# A minibinder interface on a universal stress protein

The target is a universal stress protein from Halobacteriales, an order of salt-loving archaea.

Target sequence: MRQTSDVDIVVATDGSEAASRGVDHALAIAETWDATVHALTVVPVPDDHATALPSAGREQADRRGQTLVLSVAARALDRDLCAETAVRYGRPHRVIASYADEVGANLIVLGGRENADYQGSMASRVAMATDRNVAPM

Starting sequence of the 66-residue minibinder: SLLELPKNPAKFLGTLTDIFVEEVRRLRADPRATPEDEEDYVDVMRRFFVRNFGEEVFERVRRLAQ

Modelled complex:
């Protein structure tokens, strides 16, 4: 389906309930812009093992990631929005910022403060890594 | 700048305002949430609103969440 505007929104999901709320909010915003929704999930890879996942673990992570982002894409399509999906590997805040640059995102939406590693601050880390607009939702 | 993007800026701002109010109320009602969780959320949203709509708009939005 052809995009009717040049607006791109990245929505990052880890599959949690908090991320599901963020997806709902991202879709509501996307409707106000007729934006293309870029559903992203990041498979975390620690710095000390940044280049390696075992083959079986990678296949499982790919399958889980695909399920997550396709669910978001389906929800976008239900609202007549264009959708793209991506599964990426690395440190989440760095990958989210890099992916947003890749697609030219006007807004990055983050849902999920259930990631206790950040005290609800993943949005802050991403905002420090990019000049693009970041909204925790 | 996000100011040039929406076909209907009032609806965009209204949607963002509703989301902000909903999330602040959810954080206050969630027994697992800490004061730091709300402060972090508000800080990021303040930067977003001020960057795109100005400080006066954010103060109005913040009052609606009270």

The site on the target includes a helical face running from Arg21 to Trp33, a second helix bearing Ala123 and Ala127, and the stretch from Asn133 to Met137. A loop carrying target Arg113 adds a charged flank. All structures and binding changes described here come from a computational model that evaluates predicted interfaces, and none is measured.

Each mutant is made from, and compared with, the best design so far, called the reference. Target residues are identified as such, and all others belong to the binder.

## The N-terminal loop

With Leu5His, the binder is predicted to bind the target much as before. Leu5 rests against target Val7 and Trp33, whereas the more polar histidine finds no lasting partner. This packing appears dispensable, but the reference keeps its leucine.

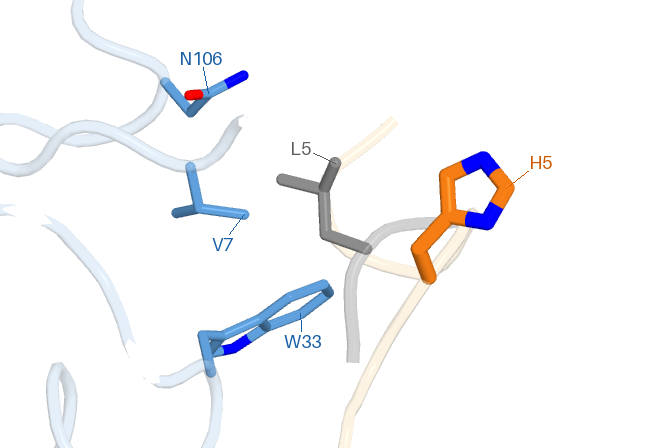
Leu5His near target Val7, Trp33 and Asn106, with the old side chain in gray, the new one in orange and target residues in blue. Only one of the repeated predictions is pictured each time, with dashes for its possible hydrogen bonds; the text goes by what most predictions agree on, which may be fewer bonds.

The Lys7Ile mutant's affinity is estimated to be close to that of the reference. A salt bridge to target Asp34 gives way to packing against target Trp33, while Leu5 leaves that ring and Val44 leaves target Ala123. The gains and losses may cancel.

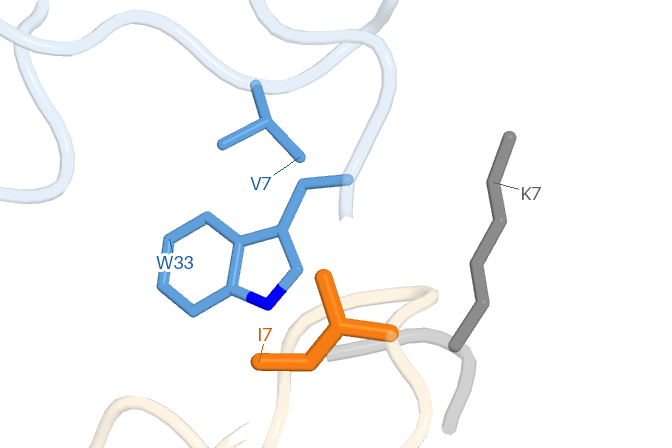
Lys7Ile beside target Val7 and Trp33, with the old binder laid onto the new pose.

Pro6Val is modelled as neutral for binding. Valine, compact and nonpolar like proline, preserves the contact with target Trp33, although Phe48 separates from target Leu107. The starting design remains the reference.

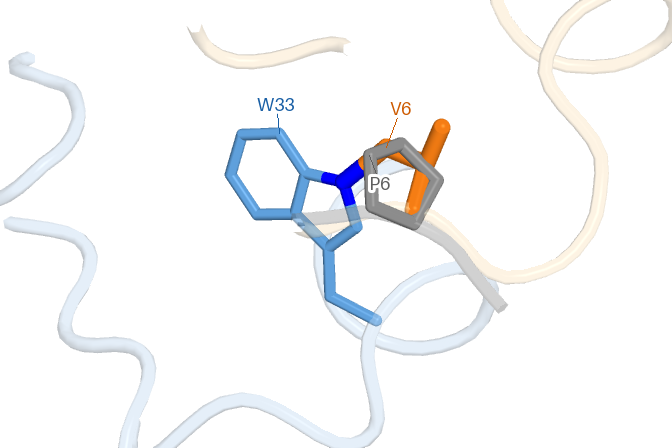
Pro6Val beside target Trp33.

## The helices and their connecting loop

The mutant combining Arg26Gln in the first helix with Tyr41Leu in the second is expected to show weaker binding than the reference. Arg26 lies against target Arg21, despite like charges there and on target Arg113, and Tyr41 covers target Pro136. The mutant cannot be placed reliably on the target. Lost packing may outweigh any relief of repulsion, but neither replacement can be blamed alone.

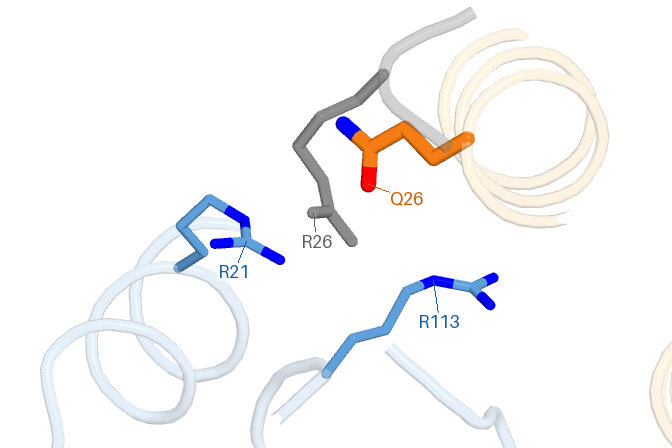
Arg26Gln with target Arg21 and Arg113.

With Ile19Val, the predicted binding is about as avid as before. The shorter side chain on the first helix still reaches target His25 and Met137 but loses target Ile29, and Lys11 parts from target Thr32. The surviving contacts apparently suffice.

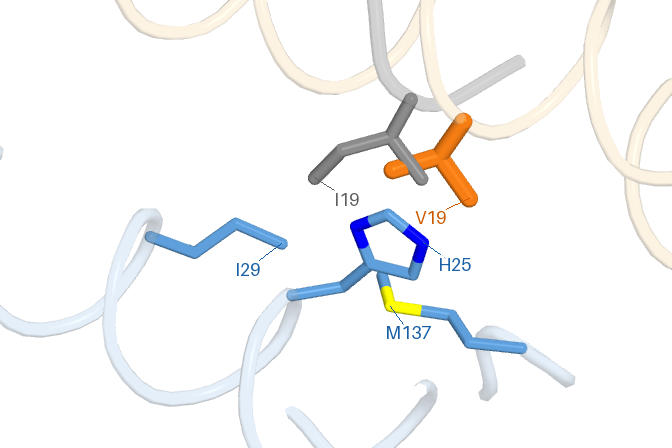
Ile19Val among target His25, Ile29 and Met137.

The Ala33Glu mutant's affinity is estimated to be lower than that of the reference. Ala33, in the loop between the helices, has no persistent target contact, and the mutant's bound arrangement is uncertain. The contacts do not explain this loss.

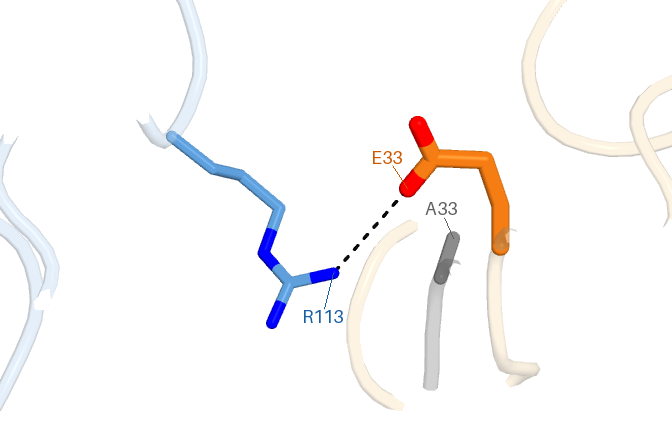
Ala33Glu with target Arg113.

Glu22Asp is computed to be neutral for binding. Glu22 only grazes target His25 from the first helix, so little seems to be forfeited when the shorter aspartate loses that contact.

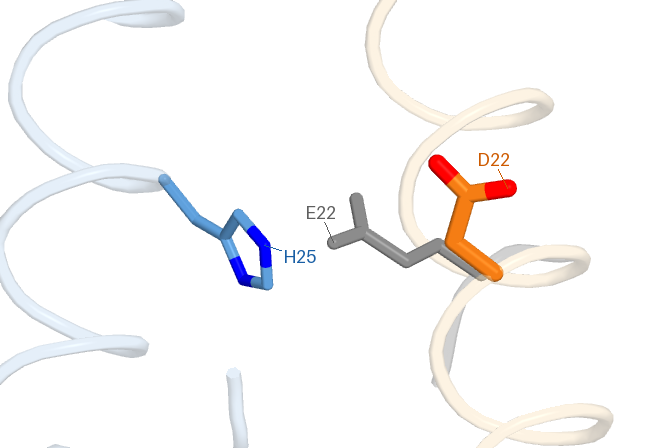
Glu22Asp near target His25.

The Leu16Asn mutant is expected to bind more weakly than the reference. Leu16, on the first helix, meets target Ile29, while asparagine yields no dependable model of the complex. A polar amide is probably costly to bury in these nonpolar surroundings. No replacement has yet been carried forward.

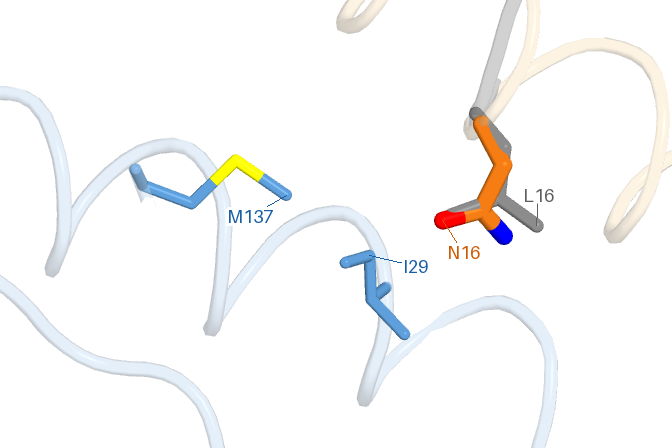
Leu16Asn with target Ile29 and Met137.

## Around target Trp33 and Arg113

With Pro6Ala and Asp37Glu together, the binder may well bind more avidly, according to the model, and this mutant becomes the reference. Ala6 only brushes target Thr32 and Trp33. Its neighbour Lys7 gains a backbone-to-backbone hydrogen bond with target Thr32 and packs against target Asp34, while Lys11 loses target Thr32. On the second helix, position 37 exchanges its salt bridge to target Arg113 for a backbone hydrogen bond. Alanine may let the loop settle differently, but this mutant cannot separate the two replacements.

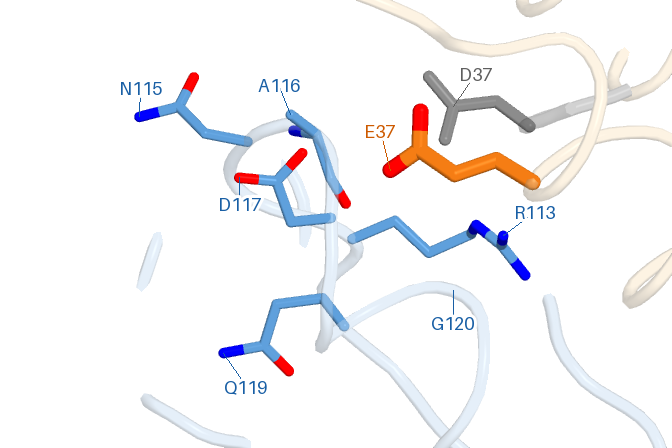
Asp37Glu beside target Arg113, Asn115, Ala116, Asp117, Gln119 and Gly120.

For the mutant carrying Leu5Gly and Tyr41Phe, the estimated affinity falls below that of the reference. Leu5 had been touching target Val7, Trp33 and Asn106, and Tyr41 target Pro136, but the new contacts cannot be assigned with confidence. Because histidine is tolerated at position 5, lost leucine packing is an incomplete explanation. Glycine's flexibility or the missing tyrosine hydroxyl could be responsible.

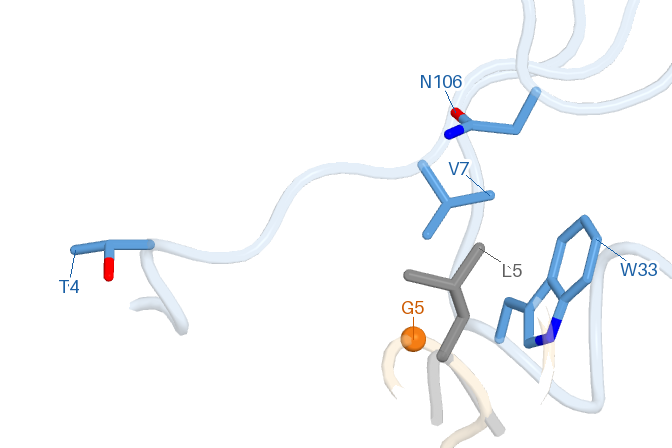
Leu5Gly with target Thr4, Val7, Trp33 and Asn106.

Ala6Leu is predicted to be unfavorable for binding. Alanine skims target Thr32 and Trp33, whereas the leucine mutant has no well-defined placement. The larger side chain may disturb the loop's approach to the target helix.

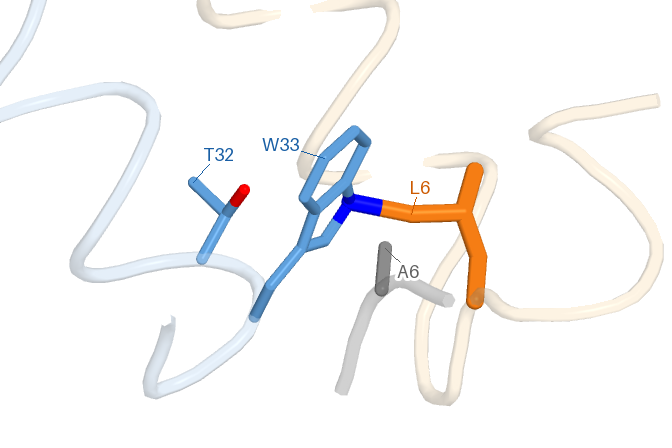
Ala6Leu beside target Thr32 and Trp33.

The Thr15Met mutant is expected to show stronger binding than the reference and takes its place. Threonine contacts target Ile29, while methionine spans target Ala28 and Ile29, suggesting that a long, nonpolar side chain suits this patch. Elsewhere, Asp30 gains a salt bridge to target Arg113, and Tyr41 a hydrogen bond to the backbone of target Pro136. In exchange, Leu16 and Ile19 stop packing against target Ile29, and Lys7 against target Asp34.

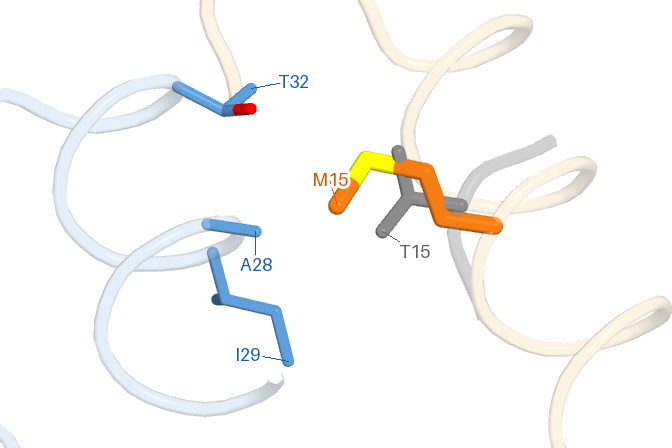
Thr15Met with target Ala28, Ile29 and Thr32.

With Glu37Asp, the binder is modelled to bind about as before, and Glu37 is retained. Both position 37 and Asp30 lose the salt bridges they make to target Arg113 in the reference, while Val44 gains target Val134. Those bridges seem to contribute little. The reversion also points to Pro6Ala as the likelier source of the earlier joint gain, although the background now includes Met15.

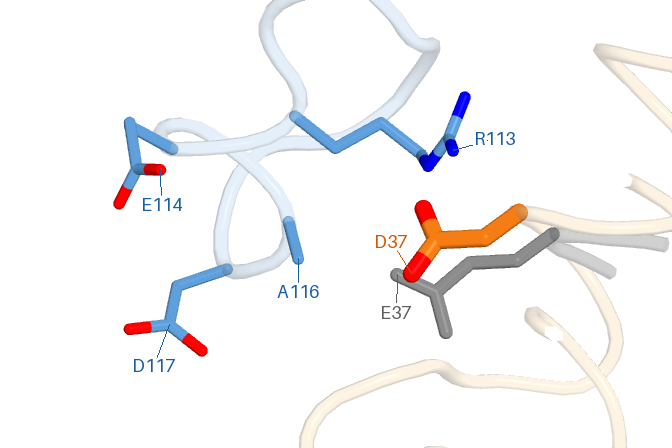
Glu37Asp near target Arg113, Glu114, Ala116 and Asp117.

The Phe12Tyr mutant's affinity is estimated to be far lower than that of the reference. Phe12, early in the first helix, nestles against target Ile29 and Trp33, and no trustworthy complex emerges with tyrosine. Since the residues differ only by a hydroxyl, this hydrophobic niche probably lacks room or a hydrogen-bonding partner for it.

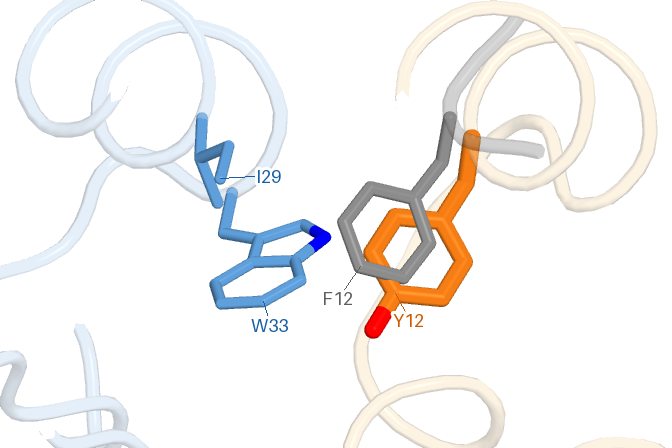
Phe12Tyr beside target Ile29 and Trp33.

Leu2Pro is computed to be unfavorable for binding. Leu2 lies across target Trp33, Asn106 and Asn133, whereas proline makes only glancing contact with the asparagines. Met45 also loses target Ala135. The short, constrained ring seems unable to match leucine's reach.

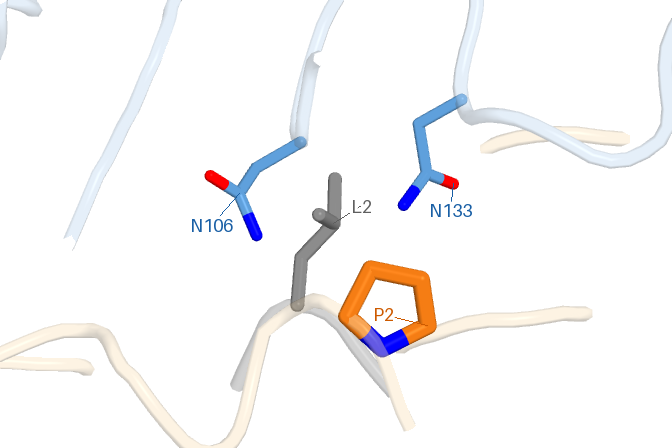
Leu2Pro near target Asn106 and Asn133, with the old binder laid onto the new pose.

The Ala6Trp mutant is expected to show weaker binding than the reference. Tryptophan packs against target Trp33, which alanine scarcely reaches, so an added contact need not be an advantage. Taken with the leucine result and the earlier tolerance of valine, this suggests that the loop prefers a compact residue here.

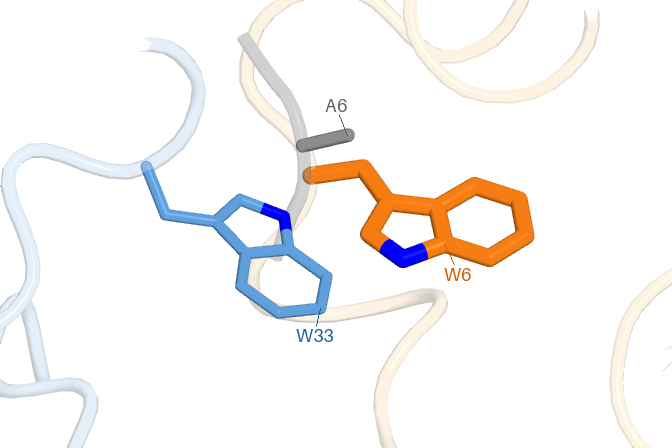
Ala6Trp beside target Trp33.

## The first helix and the loop beyond it

With Glu23Tyr, the binder is predicted to bind more avidly, and the replacement is carried forward. Glu23 makes only marginal contact with target Arg21, Gly112 and Arg113, whereas tyrosine settles against target Met137. Aromatic rings pair well with methionine, and this packing plausibly outweighs both a loose charge attraction and the hydrogen bond that Tyr41 no longer makes to target Pro136.

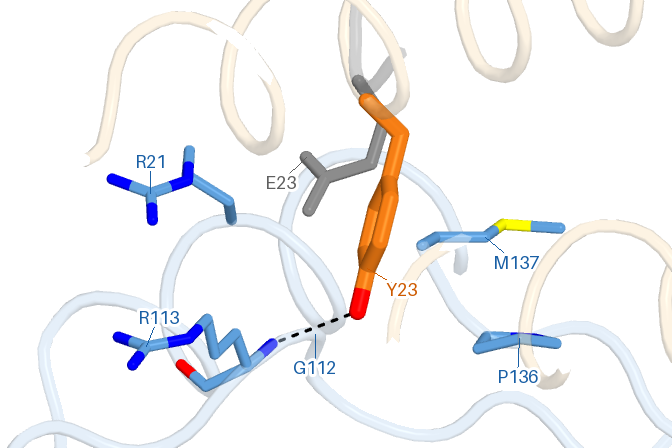
Glu23Tyr with target Arg21, Gly112, Arg113, Pro136 and Met137.

The Leu16Met mutant's affinity is estimated to be far higher than that of the reference, which it replaces. Leu16 by now sits at the limit of contact with target Ile29 and Met137, and methionine packs properly against the latter. Its unbranched chain probably supplies reach while keeping the nonpolar character that asparagine lacks. The gain comes despite Glu37 losing its salt bridge to target Arg113 and Phe48 its contact with target Leu107.

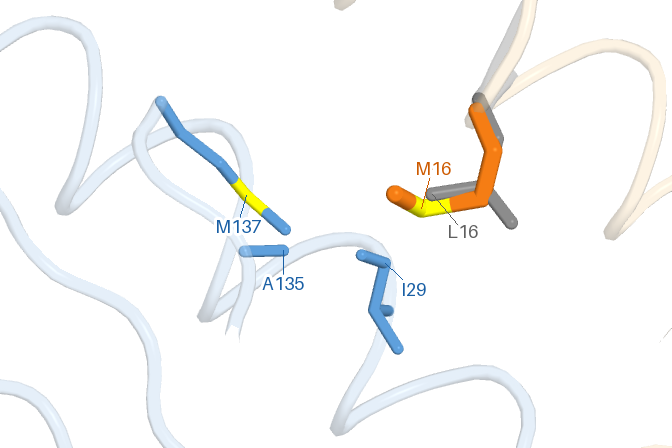
Leu16Met among target Ile29, Ala135 and Met137.

Asp30Tyr is modelled as unfavorable for binding and is not kept. In this reference, Asp30 in the connecting loop has no stable target partner, and tyrosine merely grazes target Ala116. Tyr23 gains target Gln119 and Phe48 regains target Leu107, so the contacts leave the decline unexplained.

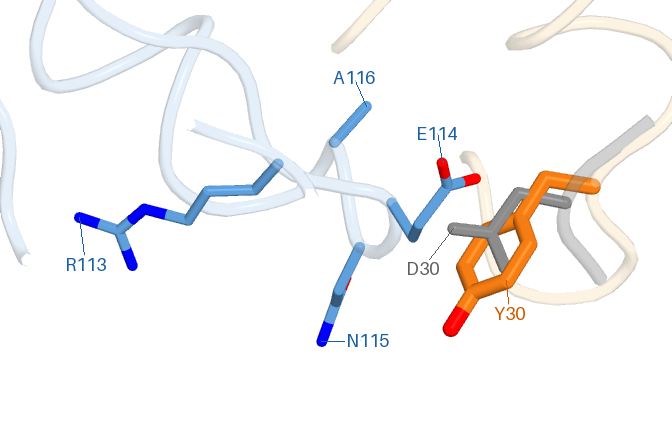
Asp30Tyr near target Arg113, Glu114, Asn115 and Ala116.

## The interface as a whole

The best design carries Pro6Ala, Thr15Met, Leu16Met, Glu23Tyr and Asp37Glu, and its predicted binding is far better than that of the starting design.

Final sequence: SLLELAKNPAKFLGMMTDIFVEYVRRLRADPRATPEEEEDYVDVMRRFFVRNFGEEVFERVRRLAQ

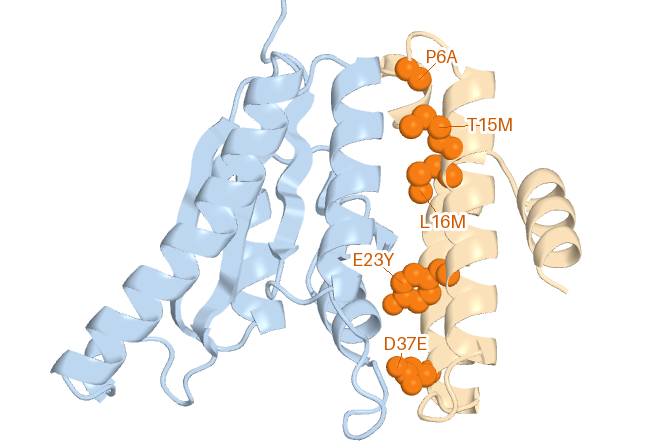
The whole final complex, with the target in pale blue, the binder in pale orange and side chains that differ from the start as orange spheres.

In this confidently modelled interface, the second helix retains much of its original role. Tyr41, Val44 and Met45 gather around target Pro136, Phe48 and Asn52 engage target Asn133, and Arg47 and Arg51 form hydrogen bonds to the target backbone. None of these residues is replaced on its own, so their individual requirements remain open.

The predictions chiefly favor a hydrophobic face on the first helix: phenylalanine at position 12 against target Trp33, methionine at 15 across target Ala28, Ile29 and Thr32, and methionine at 16 with tyrosine at 23 against target Met137. Position 19 accepts isoleucine or valine. In the N-terminal loop, they favor leucine at position 2 and a small residue such as alanine at 6, while salt bridges to target Asp34 and Arg113 appear dispensable. They argue against a ring hydroxyl at position 12, a polar amide at 16, proline at 2 and bulk at 6, and, for less evident reasons, against tyrosine at 30 and glutamate at 33.